The target, a PqqD family protein from an Anaerolineales bacterium, has this sequence: MTETTRQPQIANDLIWRLLDNNAVVVSPHVGEVRVLNGIGTVIWQLLVEKKSPAQIEDFLVANYDVSHADAQKDIQDFIKDLADRGILIWDS

The starting binder is a nanobody: QVQLQESGGGLVQAGGSLRLSCAASGSIGSLRIRTWYRQAPGKQREWVATMINADNLRYASSVEGRFTLSRDNAKNTVYLQMNSLKPEDTAVYYCNLESLSGDYWGQGTQVTVSS

Predicted starting complex, target first:
């Protein structure tokens, strides 16, 4: 499986909500609260809608001033950060 | 890390023009949104304009038609061209850069419009 075909999933029993268009996410691992900024919230909502990293990349390139390569790296770093906090879990 | 530097502020007569610059340096993610805010003494900070990309520019109604965003990608700089300035435009103008790694703020540049 290539990195672009791996699907991250939201952790079971994760609590999150929108507050003033910012996603507020409670890490299940340690109860840590993470507030996502505007761009982070957009990507988060796409993950909630079960978009793949490749679909998110296409969305970012279409709507923001970013290359495919740079978008791919930014998404990977974002997902890794959330996975390190137990917020996301890799499908495989 | 990321540093933002606003410049171009100053004193100008009503009806005049200024161009503000927001230069970014340091290790930035490539996904970035630049926004201008302003804060007059005794008031809350207010949104002025946002550049999402070159074709998606947003302006507060109080400045639309008078202020124009532009950019120079080679210098990693966003500009705010302010025309037909009014005394009520007097404020400290702040640049914000939003990226996936966080939000970054400059220290602000003073704009004073005399009547």
């Amino acid at each position: 499986m290539t990195e672009t075909t791996r699907q991250p999933q939201i952790a079971n029993d994760l609590i999150w909500r929108l507050l003033d268009n910012n996603a507020v996410v409670v890490s299940p691992h340690v109860g840590e609260v993470r507030v996502l900024n505007g761009i982070g919230t957009v990507i988060w909502q796409l993950l909630v809608e079960k978009k793949s990293p490749a679909q998110i990349e296409d969305f970012l390139v279409a709507n923001y001033d970013v290359s495919h390569a740079d978008a791919q790296k930014d998404i990977q770093d974002f997902i890794k950060d959330l996975a390190d906090r137990g917020i996301l879990i890799w499908d495989s | 890390q990321v540093q933002l530097q606003e410049s171009g502020g100053g004193l100008v007569q009503a009806g005049g023009s200024l161009r503000l610059s927001c230069a970014a340096s340091g290790s930035i993610g490539s996904l970035r949104i630049r926004t201008w805010y302003r804060q007059a003494p005794g008031k809350q900070r207010e949104w002025v304009a946002t550049m999402i990309n070159a074709d998606n520019l947003r302006y507060a109604s109080s400045v639309e038609g008078r202020f124009t965003l532009s950019r120079d990608n080679a210098k990693n700089t966003v500009y705010l061209q302010m025309n037909s300035l009014k005394p009520e435009d007097t404020a400290v103008y702040y640049c914000n850069l939003e990226s996936l790694s966080g939000d970054y703020w400059g220290q602000g540049t003073q704009v004073t419009v005399s009547s």

Numbering runs sequentially along each chain, with no antibody scheme. Every structure and outcome here is a computational prediction, and nothing comes from an assay.

The site on the target combines helix residues, including Ile39, Ile43, Asp70, Asp74 and Phe78, with loop residues Asn37 and Asn63 to Val66. The binder's CDR1 lies across Ile39 and Tyr64, its CDR2 meets the loop around Tyr64, and its CDR3 reaches from Asn37 to Phe78. Each candidate mutates the running best, initially the starting binder.

## Candidate 1

We change leucine 31 to arginine and glycine 102 to valine. Leu31 rests on target Ile39, Leu60, Tyr64 and Val66, its backbone hydrogen bonding to Asp74, while Gly102 grazes target Asn37. With these mutations, predicted recognition deteriorates sharply. No reliable pose emerges, perhaps because a charge now faces a greasy patch.

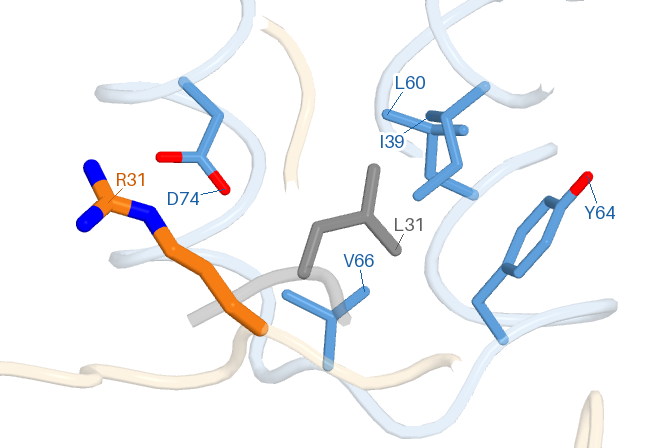
Leucine 31 to arginine near target Ile39, Tyr64 and Val66, with the old side chain gray, the new one orange and target residues blue. Throughout, dashed lines are the polar contacts of just the one model drawn; some don't hold up in repeat predictions, and the text doesn't count them.

## Candidate 2

Next come leucine 100 to threonine and glycine 102 to asparagine. Leu100 lies against target Ile39, Ile43, Asp74 and Phe78, and Gly102 is beside target Asn37. This binder is predicted to stick far worse than the running best. Its placement is uncertain, and threonine may be too short and polar to replace leucine here.

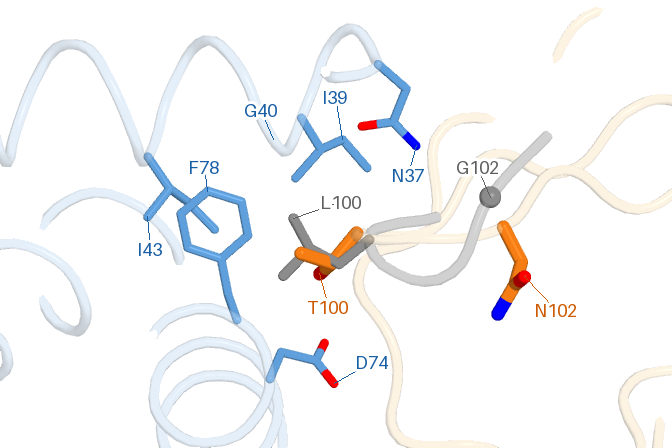
Leucine 100 to threonine and glycine 102 to asparagine, with target Asn37, Ile43 and Phe78.

## Candidate 3

Here we change serine 30 to glutamate and aspartate 103 to tyrosine. Ser30 touches target Asp70 and hydrogen bonds to Asp74, while Asp103 bonds to target Asn37. In the prediction, the binder badly underperforms the running best. There is no trustworthy pose, but repulsion between glutamate and the target's aspartates is a plausible cause.

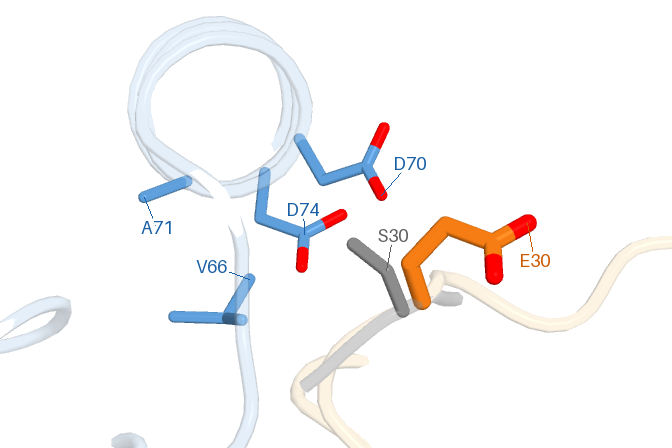
Serine 30 to glutamate, with target Asp70 and Asp74.

## Candidate 4

Now take isoleucine 33 to valine and asparagine 53 to serine. Ile33 contacts target Ile39 and Tyr64, and Asn53 touches Tyr64 and bonds to the backbone of target Asn63. Predicted affinity increases, and this becomes the running best.

Both smaller residues keep their packing partners. The Asn63 bond goes, as does the bond from binder Ser30 to target Asp74, but the backbone of binder Ala54 gains one to target Asp65. Trimming may let CDR2 settle closer, though neither mutation can be credited alone.

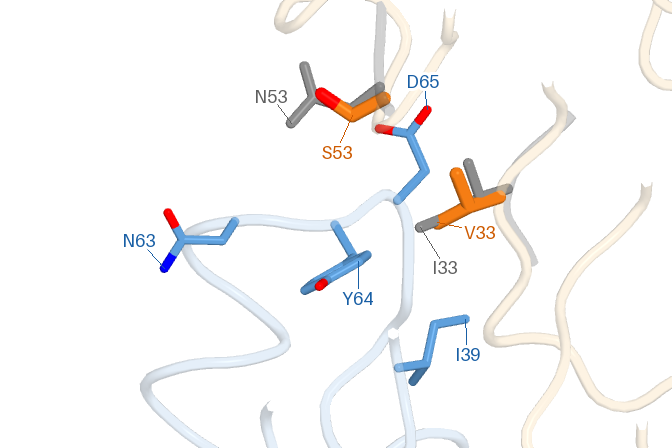
Asparagine 53 to serine and isoleucine 33 to valine, with target Ile39, Asn63, Tyr64 and Asp65.

## Candidate 5

We try leucine 31 to asparagine and serine 99 to leucine. Leu31 covers the target's hydrophobic patch, and the backbone of Ser99 bonds to target Asn37. All told, the variant is expected to bind more weakly. Leu99 keeps the backbone bond, but Asn31 only brushes target Asp65, so lost hydrophobic packing is the likelier explanation.

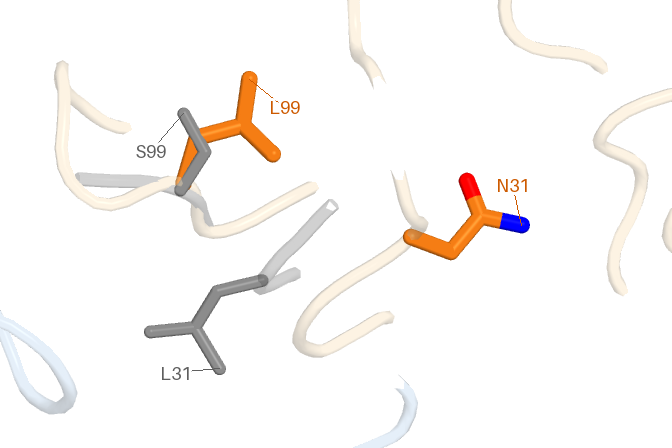
Leucine 31 to asparagine and serine 99 to leucine, with the old binder laid onto the new pose and no target residue close enough to draw.

## Candidate 6

Consider arginine 32 to histidine and isoleucine 52 to tyrosine. Arg32 skims target Ile39, and Ile52 leans on target Tyr64. Modelled engagement improves, and we carry both mutations forward.

His32 stays marginal, while Tyr52 meets Tyr64, possibly giving it a broader, aromatic partner. Binder Asn56 gains a bond to the backbone of target Asn63. Binder Leu31 now packs against target Asp74 instead of bonding to it, and leaves Leu60.

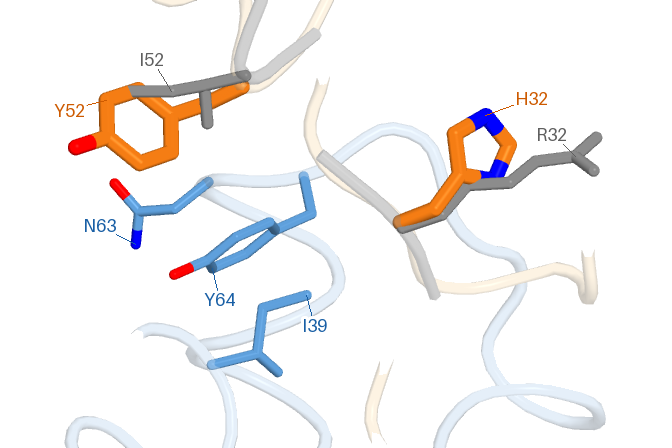
Isoleucine 52 to tyrosine and arginine 32 to histidine, with target Ile39, Asn63 and Tyr64.

## Candidate 7

We change serine 30 to valine and glutamate 98 to glycine. Ser30 touches target Asp70 and, in this model, bonds to Asp74 again. Glu98 lies along target Asn37, Gly38 and Ile39, bonding to the backbone of the last two. Predicted recognition deteriorates.

Val30 still touches Asp70, but the hydrogen bonds from both positions vanish. Glutamate probably caps the start of a target helix, where backbone amides need acceptors, and glycine cannot do that.

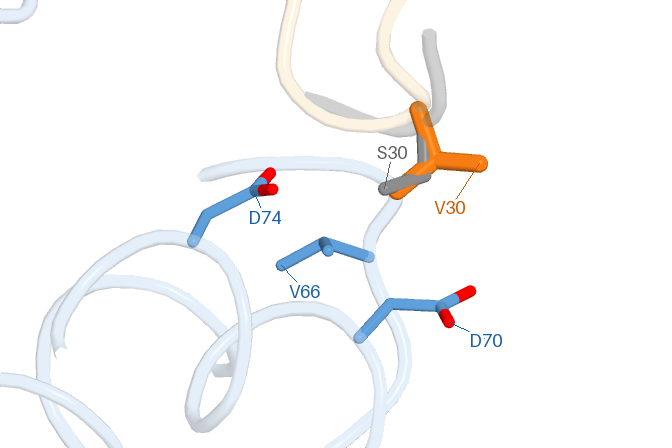
Serine 30 to valine, with target Val66, Asp70 and Asp74.

## Candidate 8

Next are serine 53 to lysine and glutamate 98 to histidine. Ser53 sits against target Tyr64 and Asp65, and Glu98 holds the backbone of target Gly38 and Ile39. This binder is expected to stick worse than the running best.

His98 retains those bonds, and Lys53 adds one to the backbone of target Val61. The backbone bond to target Asp65 shifts from binder Ala54 to Tyr52. These contacts don't explain the decline, although glutamate's charge may suit the helix start better.

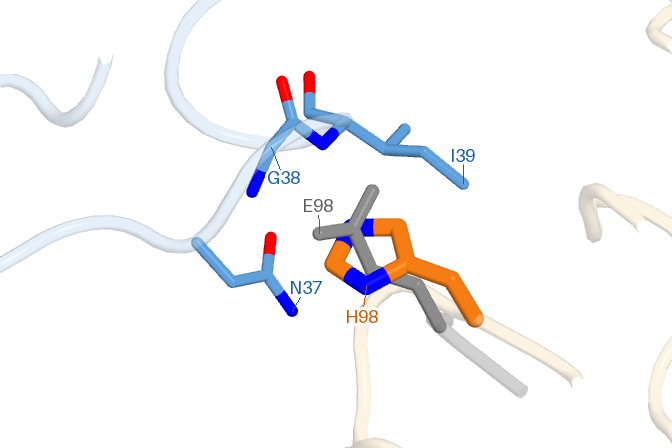
Glutamate 98 to histidine, with target Asn37, Gly38 and Ile39.

## Candidate 9

Now we change tyrosine 52 to isoleucine and glutamate 98 to isoleucine. Tyr52 rests on target Tyr64, and Glu98 bonds to target Gly38 and Ile39. The modelled binder underperforms the running best. Both isoleucines still pack, but Ile98 cannot accept the backbone's hydrogen bonds, and binder Asn56 loses its bond to target Asn63. Either loss could matter.

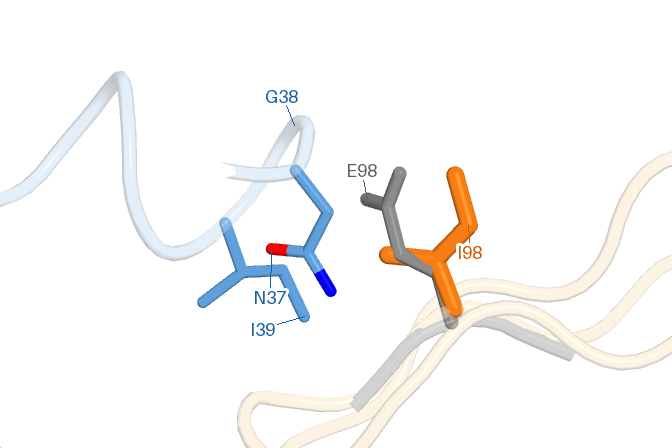
Glutamate 98 to isoleucine, with target Asn37, Gly38 and Ile39.

## Candidate 10

Take valine 33 to tyrosine and serine 99 to glutamine. Val33 touches target Ile39 and Tyr64, and Ser99 bonds to target Asn37. Predicted affinity roughly matches the running best, which we keep. The contacts persist, suggesting that position 33 has room for a ring and that position 99 works through its backbone.

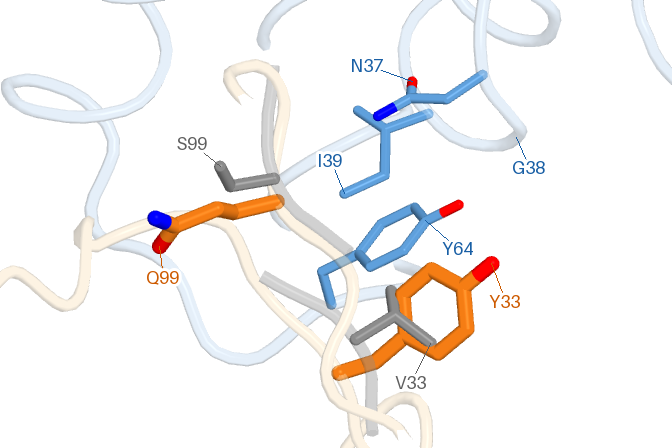
Valine 33 to tyrosine and serine 99 to glutamine, with target Asn37, Ile39 and Tyr64.

## Candidate 11

We try serine 30 to histidine and leucine 31 to phenylalanine. Ser30 faces target Asp70 and Asp74, while Leu31 contacts target Ile39, Tyr64, Val66 and Asp74. All told, the variant is predicted to bind much more weakly.

Yet His30 bonds to Asp74, and Phe31 keeps leucine's partners and reaches Leu60 too. The contacts offer no explanation, though neighboring rings may crowd this spot.

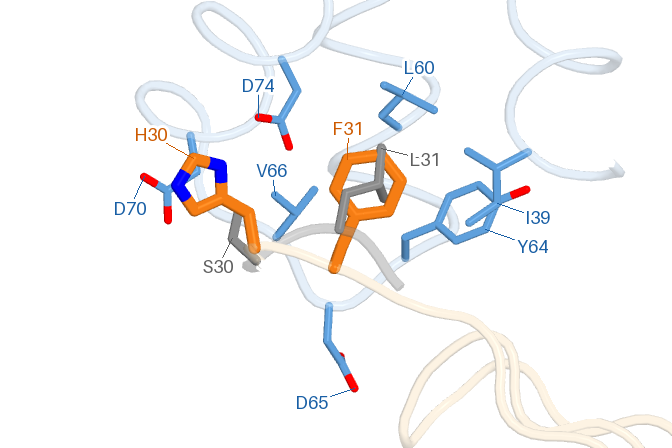
Leucine 31 to phenylalanine and serine 30 to histidine, with target Ile39, Leu60, Tyr64, Asp70 and Asp74.

## Candidate 12

Here we pair serine 53 to glycine with glutamate 98 to isoleucine. Ser53 touches target Tyr64 and Asp65, and Glu98 bonds to target Gly38 and Ile39. Computed engagement is reduced. Gly53 hardly reaches the target loop, and Ile98 again packs without hydrogen bonds, which points to a need for an acceptor there.

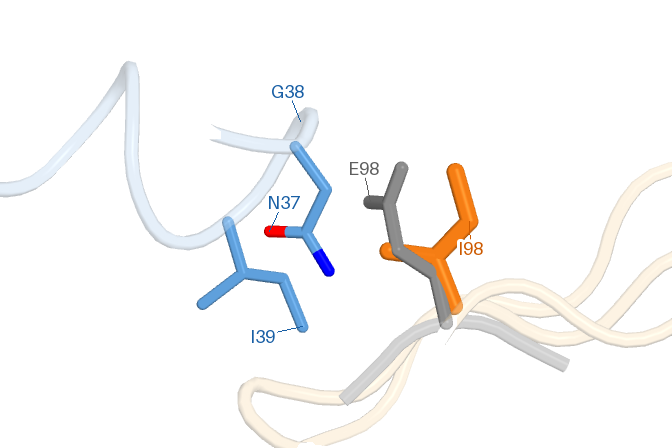
Glutamate 98 to isoleucine, beside target Asn37, Gly38 and Ile39.

## Candidate 13

Next come leucine 31 to glutamine and asparagine 56 to glycine. Leu31 sits among target Ile39, Tyr64 and Val66, and Asn56 bonds to the backbone of target Asn63. Predicted recognition deteriorates steeply. No dependable pose is found, consistent with this patch disfavoring polar residues, though removing Asn56 may contribute.

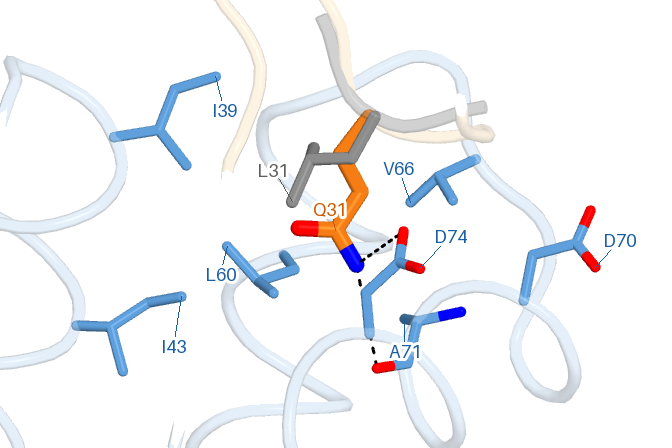
Leucine 31 to glutamine, with target Ile39, Leu60 and Val66.

## Candidate 14

We change serine 30 to glycine and serine 99 to histidine. Ser30 meets target Asp70 and Asp74, and Ser99 bonds to target Asn37. This binder is expected to stick about as well as the running best, which stays.

Gly30 makes only faint contact, and His99 keeps the backbone bond. Binder Leu31 regains target Leu60 and its backbone bond to Asp74, perhaps compensating for the lost serine.

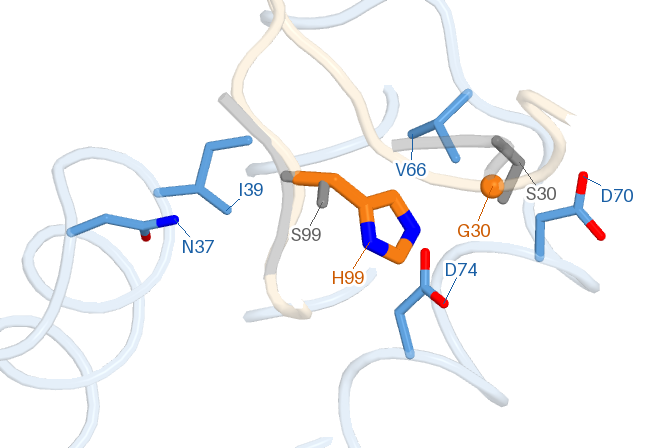
Serine 30 to glycine and serine 99 to histidine, with target Asn37, Asp70 and Asp74.

## Candidate 15

Now take alanine 54 to tyrosine and leucine 100 to histidine. The backbone of Ala54 bonds to target Asp65, and Leu100 nestles among target Ile39, Ile43 and Phe78. The modelled binder falls far short of the running best. It has no settled pose. As with threonine, a polar residue at 100 may fit poorly, but the bulk at 54 could also interfere.

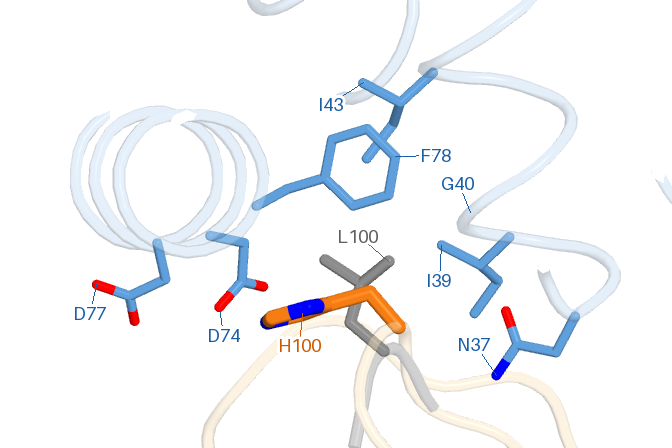
Leucine 100 to histidine, with target Ile39, Ile43 and Phe78.

## Candidate 16

We try glycine 29 to proline and glycine 102 to histidine. Gly29 has no lasting target contact, and Gly102 grazes target Asn37. Predicted affinity increases, making this the running best. The contacts at both positions are unchanged and don't account for the gain. Replacing flexible glycines may steady the binder's loops.

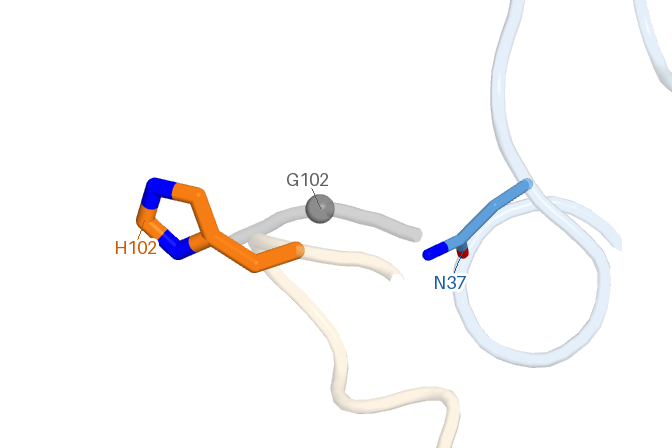
Glycine 102 to histidine, with target Asn37.

## Candidate 17

Consider asparagine 56 to glutamate and glutamate 98 to serine. Asn56 bonds to the backbone of target Asn63, and Glu98 to that of target Gly38 and Ile39. All told, the variant is predicted to bind far more weakly. Both new residues make only glancing contact. Glutamate cannot donate a hydrogen bond as asparagine does, and serine is probably too short to reach the helix.

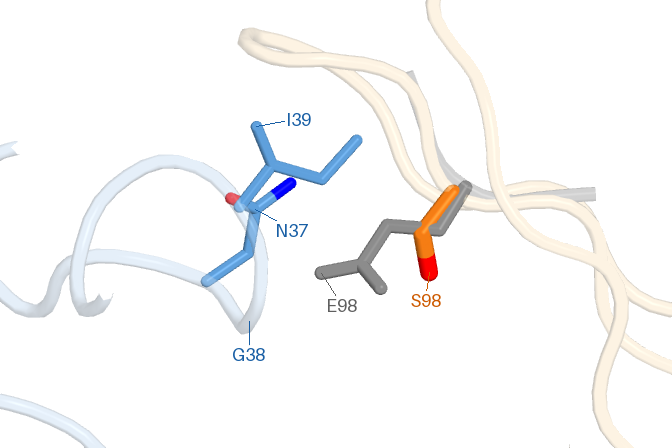
Glutamate 98 to serine, with target Asn37, Gly38 and Ile39.

## What the target wants

The overall best is candidate 16: QVQLQESGGGLVQAGGSLRLSCAASGSIPSLHVRTWYRQAPGKQREWVATMYSADNLRYASSVEGRFTLSRDNAKNTVYLQMNSLKPEDTAVYYCNLESLSHDYWGQGTQVTVSS

It carries Pro29, His32, Val33, Tyr52, Ser53 and His102. It is predicted to bind far better than the start, with moderate confidence in the modelled interface.

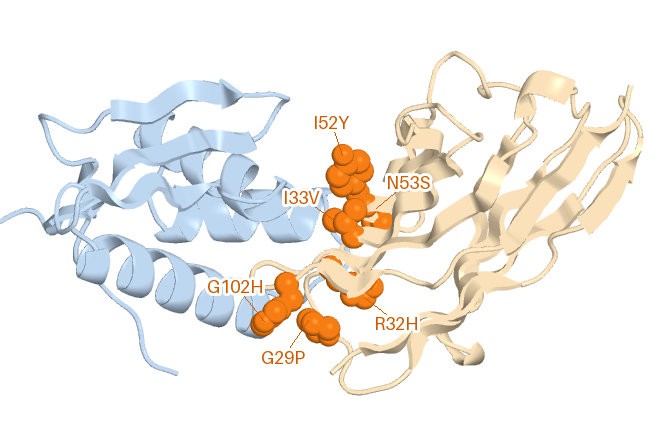
The final complex, with the target pale blue, the binder pale orange and side chains that differ from the start as orange spheres.

Since mutations come in pairs, each preference is an inference. The predictions favor leucine at binder position 31, against target Ile39, Tyr64 and Val66, and at 100, against target Ile39, Ile43 and Phe78. They also favor glutamate at 98, a long, charged acceptor for the backbone of target Gly38 and Ile39.

Along the target's loop, they favor binder Tyr52 and a small Ser53 against Tyr64, with Asn56 bonding to Asn63. Target Asp65 takes a backbone bond from binder Ala54 and a salt bridge from framework Arg71. Binder position 30 does best small, positions 33 and 99 tolerate variety, and Pro29 with His102 appears to help indirectly.

The predictions argue against polar residues at binder positions 31 or 100, an acid at 30, rings at both 30 and 31, and giving up Glu98.